# A nanobody against a DUF1805 domain, candidate by candidate

The target was a DUF1805 domain-containing protein from an Elusimicrobiota bacterium. Every structure and effect reported here was computed, not measured.

Target sequence: MKTREIIVGDKKALGVEIDLPGAPLILARGGQGFVMCGFLDLHTAEKVNAAAAVVRGVQSVDDLLAKPVVGVTAAALALGVKPGMTGYDALEILA

Starting nanobody: DVQLVESGGGLVQPGGSLRLSCAASESIFKGAHMAWYRQGPGEQRELVAVIDSGGSTYYADSVKGRFTISRDNAKNMVYLLMSNLRPEDTAVYYCNRLGYEPWGQGTQVTVSS

Here is the predicted structure of the unmutated complex.
Amino acid sequence: MKTREIIVGDKKALGVEIDLPGAPLILARGGQGFVMCGFLDLHTAEKVNAAAAVVRGVQSVDDLLAKPVVGVTAAALALGVKPGMTGYDALEILA
Amino acid sequence: DVQLVESGGGLVQPGGSLRLSCAASESIFKGAHMAWYRQGPGEQRELVAVIDSGGSTYYADSVKGRFTISRDNAKNMVYLLMSNLRPEDTAVYYCNRLGYEPWGQGTQVTVSS
């Protein structure tokens, strides 16, 4: 498991990379929610009222930040997270 | 000290254009997703544009259609072509690897109305 500090605006967040068979699990955690790779089940995240966003096609935290969000929970949307923004922009809101 | 050197800023009239350059060390640049940020007086540094290692680009809504980010991987350079500049584009512009510290000194862009 690899972790690192992510700088988003003037805020900090936690990046996590876990090597799994097939593809890595990639997640960036802020104080209000998280941005995650395609392993994220949005239905489950909605049921637990998580502020969550999914980015697909990522191999690292760096990729997660650079690529567009493709899905969001209602809680994330209420905070201003929208599909089409970068994972960086989403994490800055959720940090 | 970090080997990120921004240049190309200056004073420009509204509607004008500038091209910013960023020289990065190979250790920062290789395989990296690179970004331009800006910080106006008393404001937080904000993301302006991203270019991923494969050349795909993303822009903040406020600059979409007016700014173009590009990279030269052979020279470890990132560029920001700014067109149709507005007074609200006035800021210190910084480049960096997306999501990392430390910062260069930046380059000042001033759009006088």

Residues are numbered sequentially along each chain, without an antibody numbering scheme.

The nanobody's CDR3 lay along a target strand, where Gly99 made a backbone-to-backbone hydrogen bond with target Ile7. Binder Arg97 formed a salt bridge with target Asp62, and binder Leu98 nestled against a hydrophobic patch of target Leu65, Ala66 and Tyr88. Framework residues Tyr37 and Leu47 also met that tyrosine. CDR1 reached the target's Asp62 helix through His33, while CDR2 reached its loops through Tyr58. This was the first working design.

## 1. Leu98Ile

When Leu98Ile was introduced, predicted binding was greatly weakened. The leucine had rested on target Leu65, Ala66 and Tyr88, and the variant could not be placed reliably. Isoleucine is equally hydrophobic but branches nearer the backbone, which may have fitted poorly among these particular neighbours. The working design stayed.

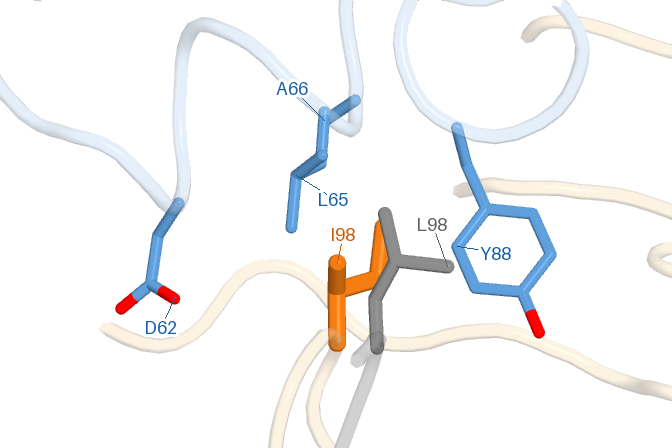
Leu98Ile near target Asp62, Leu65, Ala66 and Tyr88, with the old side chain gray, the new one orange and target residues blue. Dashes in these pictures mark polar contacts in a single prediction; a bond that most other predictions lack is treated as absent in the text.

## 2. Glu101Phe

Glu101Phe seemed to hurt predicted binding. The CDR3 glutamate had leaned on target Ile7, a plausible partner for an aromatic ring, yet no dependable pose emerged. The contacts did not explain the loss, and glutamate was kept.

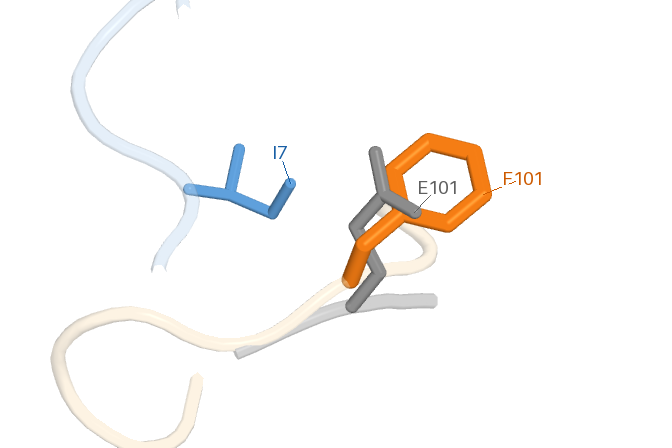
Glu101Phe beside target Ile7.

## 3. Gly99Ser

Compared with the working design, the binder carrying Gly99Ser showed a large loss of predicted affinity. Its placement was uncertain. Glycine had bonded to the backbone of target Ile7, and so close an approach may have needed its flexibility or its lack of a side chain. Glycine stayed.

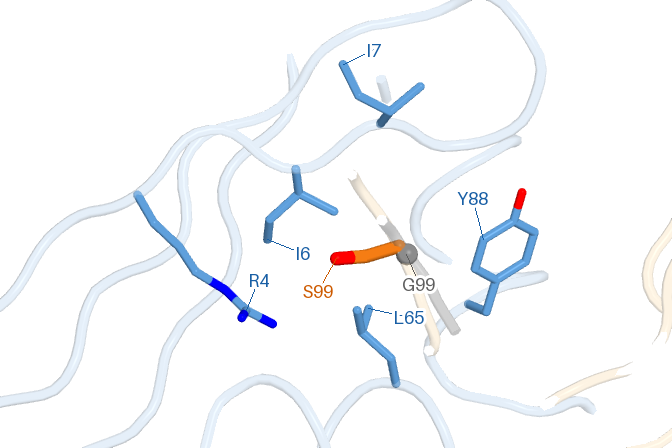
Gly99Ser among target Arg4, Ile6, Ile7, Leu65 and Tyr88.

## 4. His33Asp + Tyr58Trp + Tyr100Phe

The verdict on His33Asp + Tyr58Trp + Tyr100Phe was sharply reduced predicted binding. Binder His33 had hydrogen-bonded to target Asp63, Tyr58 had covered target Pro68 and Thr86, and Tyr100 had hydrogen-bonded to target Arg4 and Asp62. An aspartate facing two target aspartates could have been repelled, but no substitution was isolated and no reliable pose resulted. None was retained.

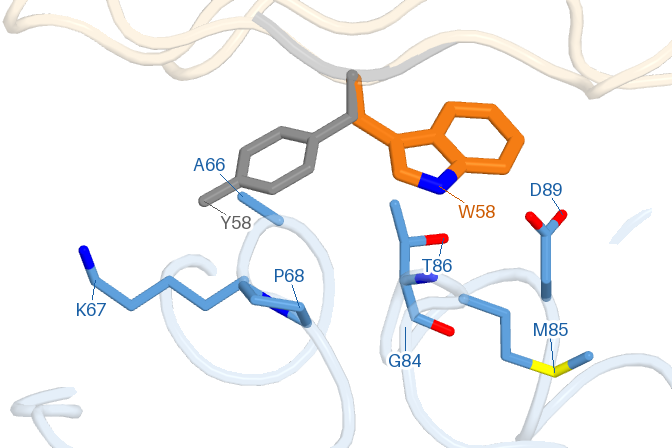
Tyr58Trp, laid onto the earlier pose, near target Ala66, Lys67, Pro68 and Thr86.

## 5. His33Ala

With His33Ala, predicted binding improved greatly. Alanine gave up the histidine's contacts with target Asp63 and Ala66, but stayed against target Asp62 and hydrogen-bonded to it through the backbone.

Elsewhere, binder Asp52 gained a salt bridge with target Lys67, and binder Leu98 a backbone hydrogen bond to target Arg4. These gains apparently outweighed binder Arg97 nearing the like-charged Arg4, and binder Tyr37 and Tyr100 losing their packing against target Tyr88 and Arg4, respectively. Removing the ring probably let the nanobody settle differently. This became the working design.

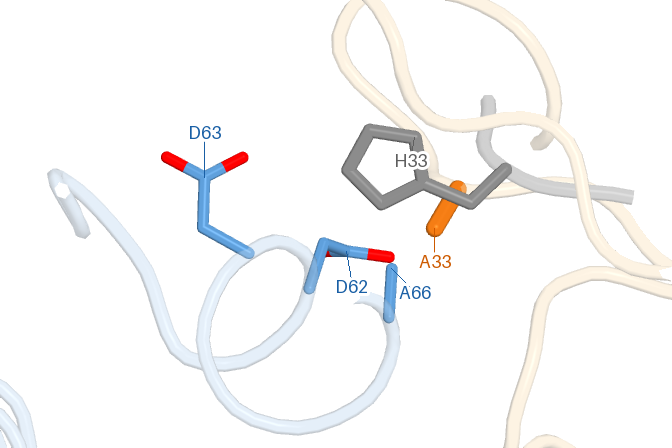
His33Ala beside target Asp62, Asp63 and Ala66.

## 6. Gly31Arg + Leu98Thr + Tyr100Arg

Gly31Arg + Leu98Thr + Tyr100Arg appeared to hurt predicted binding badly, and the pose became unclear. Binder Gly31 and Tyr100 had only grazed target Asp62 and Arg4, respectively. Threonine offered less nonpolar surface for the target's hydrophobic patch, and arginine at 100 risked repelling target Arg4. Either might have contributed, and the set was dropped.

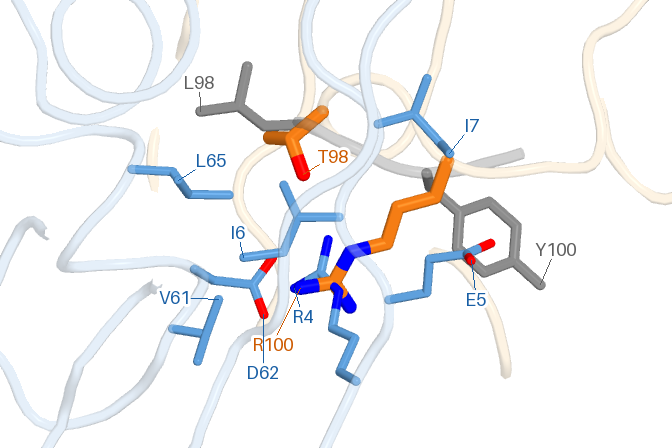
Leu98Thr and Tyr100Arg, laid onto the earlier pose, near target Arg4, Ile7, Asp62 and Leu65.

## 7. Gly31Tyr + Arg97Lys + Gly99Tyr

The binder carrying Gly31Tyr + Arg97Lys + Gly99Tyr lost much of the working design's predicted affinity. It had no trustworthy placement. Besides enlarging the peripheral Gly31, it altered the residues bonded to target Asp62 and Ile7. Crowding at binder position 99 would agree with the serine result, though the causes could not be separated. Nothing was carried forward.

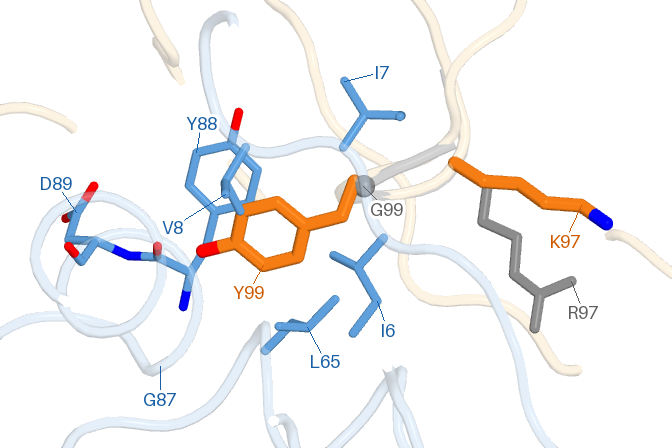
Gly99Tyr and Arg97Lys, laid onto the earlier pose, near target Ile7, Leu65 and Tyr88.

## 8. Ser53Asn + Tyr58Phe + Leu98Phe

For Ser53Asn + Tyr58Phe + Leu98Phe, the verdict was much weaker predicted binding. Binder Ser53 had skimmed target Asp63, while Tyr58 had spanned target Ala66, Lys67, Pro68 and Thr86. A ring at 98 may have been too bulky for the leucine's place, but without a credible pose this remained a guess. The working design stood.

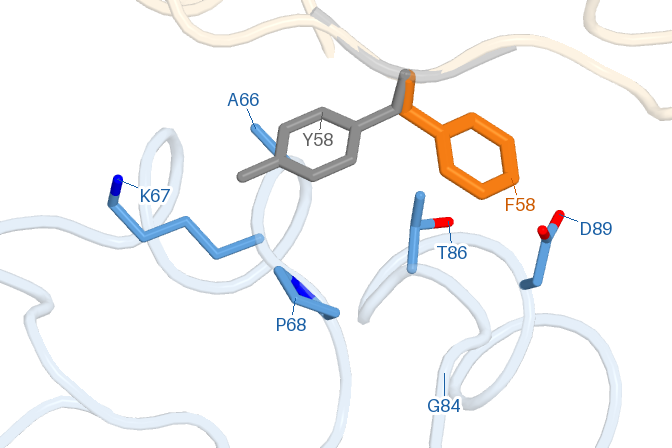
Tyr58Phe, laid onto the earlier pose, near target Ala66, Lys67, Pro68 and Thr86.

## 9. Tyr58Lys + Arg97Lys + Tyr100Trp

Introducing Tyr58Lys + Arg97Lys + Tyr100Trp weakened predicted binding severely and left the pose unresolved. The substitutions put a positive charge near target Lys67, changed the salt-bridge partner of target Asp62 and enlarged the ring near target Arg4. Their individual effects were unknown, and all were discarded.

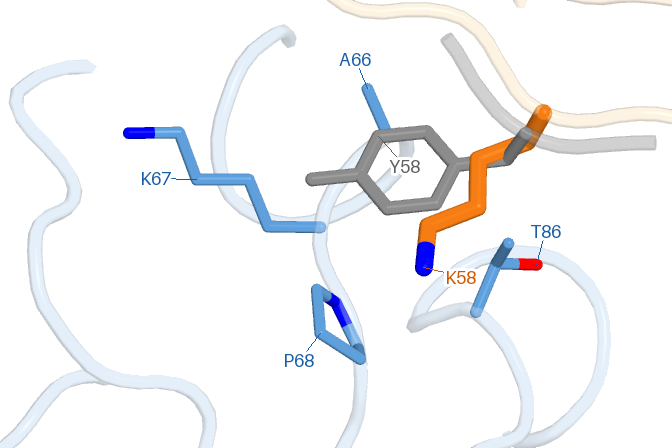
Tyr58Lys near target Ala66, Lys67, Pro68 and Thr86.

## 10. Leu98Glu

Leu98Glu seemed very harmful to predicted binding. No convincing complex emerged. A carboxylate pressed against target Leu65, Ala66 and Tyr88 would have to shed water with little compensation, which probably explained the loss. Leucine stayed.

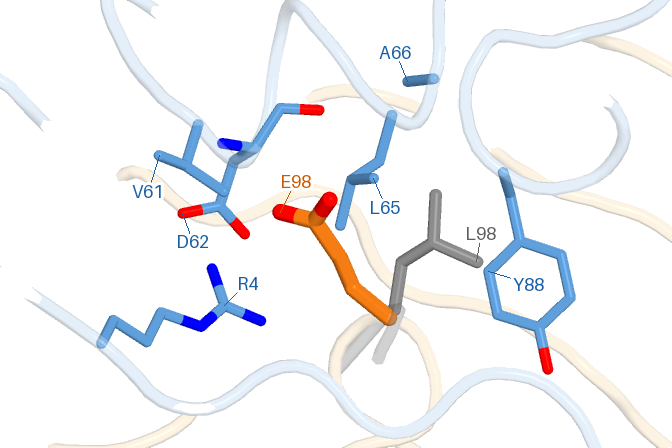
Leu98Glu, laid onto the earlier pose, near target Arg4, Asp62, Leu65, Ala66 and Tyr88.

## 11. Gly31Tyr + Ala33Pro + Tyr58Asn

Against the working design, Gly31Tyr + Ala33Pro + Tyr58Asn showed a steep fall in predicted affinity. Proline lacks an amide hydrogen and might have disrupted the backbone bond from binder position 33 to target Asp62. The added bulk at 31 and the shorter side chain at 58 could also have mattered. The candidate had no settled pose and was set aside.

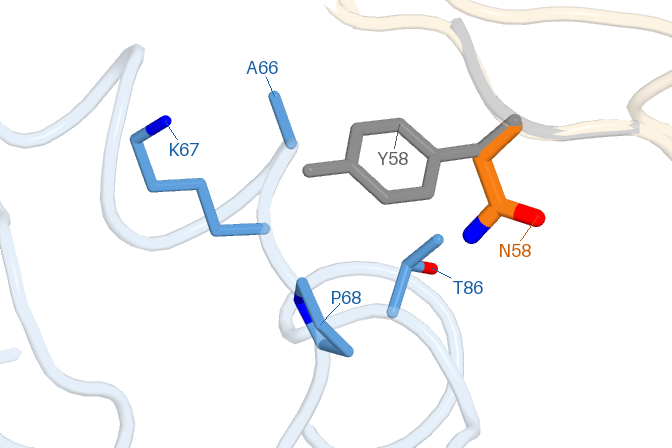
Tyr58Asn, laid onto the earlier pose, near target Ala66, Lys67, Pro68 and Thr86.

## 12. Ala32Lys

The verdict on Ala32Lys was greatly reduced predicted binding. This CDR1 alanine had only brushed target Asp62, and lysine might have been expected to pair with that acid. Instead, the binder could not be positioned with confidence. The contacts offered no explanation, and alanine remained.

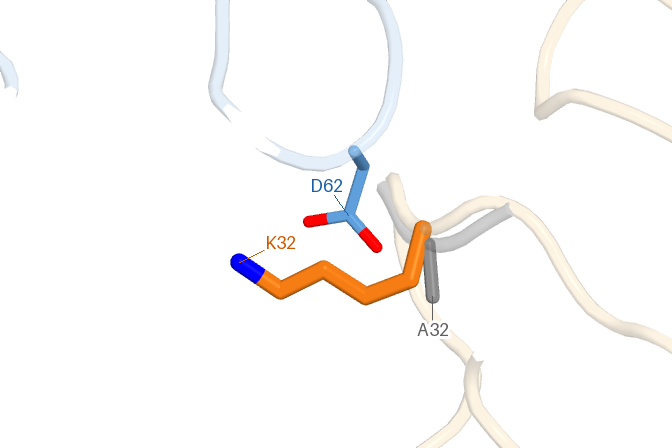
Ala32Lys, laid onto the earlier pose, beside target Asp62.

## 13. Tyr58Glu + Leu98Ile + Tyr100Phe

When Tyr58Glu + Leu98Ile + Tyr100Phe was introduced, predicted binding improved. Binder Glu58 kept target Pro68 and Thr86 but released Ala66 and Lys67. Binder Ile98 traded target Ala66 for Asp62, retaining Leu65, Tyr88 and the backbone bond to Arg4. Binder Phe100 lay against Arg4, which the tyrosine had only grazed, and binder Tyr37 regained target Tyr88.

No single substitution could take the credit. Leu98Ile alone had been damaging in the starting design, so its effect apparently depended on context, perhaps on Ala33 or its companions here. All three entered the working design.

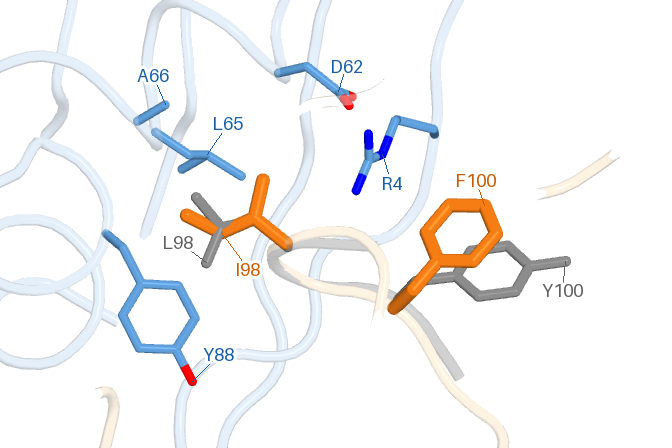
Leu98Ile and Tyr100Phe among target Arg4, Asp62, Leu65, Ala66 and Tyr88.

## 14. Glu58Met

Glu58Met seemed to help predicted binding. Methionine kept the contacts with target Pro68 and Thr86 and added Lys67. The glutamate had formed no salt bridge with that lysine, so a flexible, uncharged chain probably suited the nonpolar parts of these loops better. Methionine joined the working design.

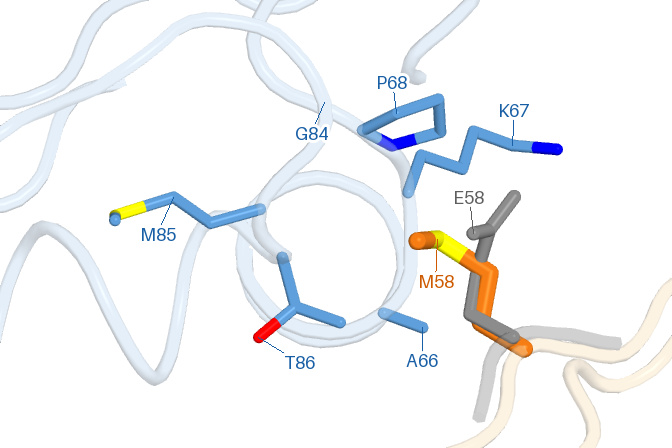
Glu58Met near target Ala66, Lys67, Pro68 and Thr86.

## 15. Arg97Lys

Relative to the working design, the binder carrying Arg97Lys showed a large loss of predicted affinity. Its pose was indeterminate. Arginine had both lain against target Asp62 and formed a salt bridge with it. Lysine preserved the charge, so the longer reach and flat guanidinium group of arginine probably mattered. This may also have contributed in candidates 7 and 9. Arginine stayed.

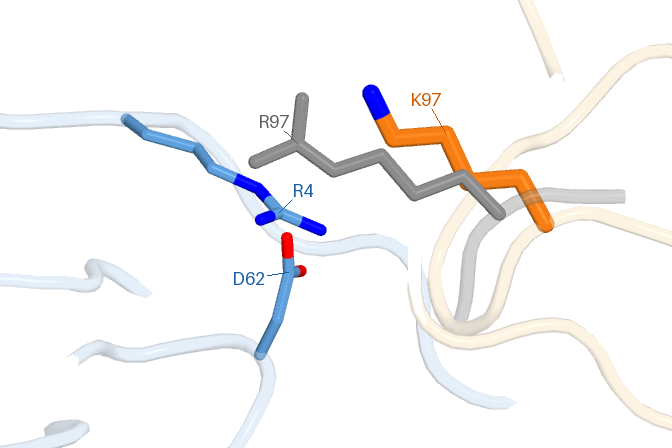
Arg97Lys near target Arg4 and Asp62.

## 16. Ala33Pro + Asp52Tyr + Arg97Lys

The verdict on Ala33Pro + Asp52Tyr + Arg97Lys was far weaker predicted binding, with no reliable pose. Tyrosine removed binder Asp52's like-charge encounter with target Asp63, but also the charge that paired with target Lys67. The other substitutions altered two partners of target Asp62. Arg97Lys alone might have accounted for the loss, and the working design was unchanged.

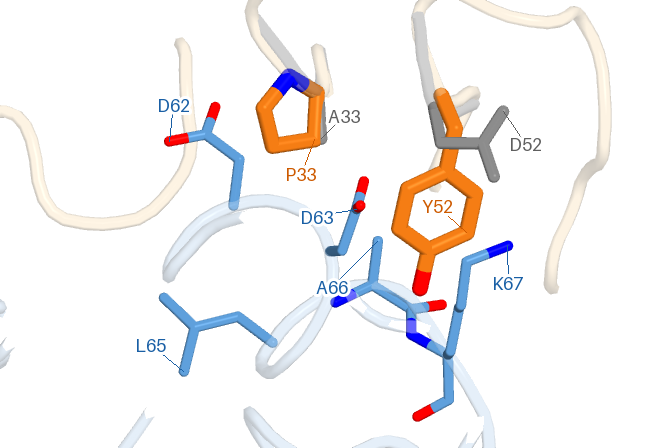
Asp52Tyr and Ala33Pro, laid onto the earlier pose, near target Asp62, Asp63, Ala66 and Lys67.

## The final design and what the target favors

The best design was candidate 14, carrying His33Ala + Tyr58Met + Leu98Ile + Tyr100Phe relative to the start. Its predicted binding was far better, and its interface was modelled with confidence.

Final sequence: DVQLVESGGGLVQPGGSLRLSCAASESIFKGAAMAWYRQGPGEQRELVAVIDSGGSTMYADSVKGRFTISRDNAKNMVYLLMSNLRPEDTAVYYCNRIGFEPWGQGTQVTVSS

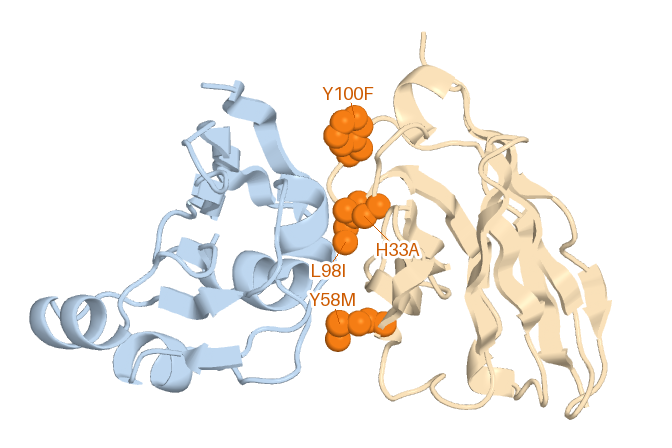
The final complex, with the target pale blue, the binder pale orange and side chains that differ from the start as orange spheres.

The predictions favored meeting target Asp62 with a small alanine at binder position 33 and arginine at 97, and pairing with the backbone of target Ile7 through Gly99. Target Leu65 and Tyr88 suited an aliphatic residue at binder position 98, with the choice of leucine or isoleucine depending on context. At binder position 58, methionine was preferred to glutamate against target Lys67, Pro68 and Thr86.

Binder Phe100 against target Arg4, Asp52 paired with target Lys67, and framework Tyr37 and Leu47 against target Tyr88 supported this arrangement, though their separate contributions were untested. The predictions argued against lysine at binder positions 32 or 97, a negative charge at 98, a side chain at 99 and phenylalanine at 101.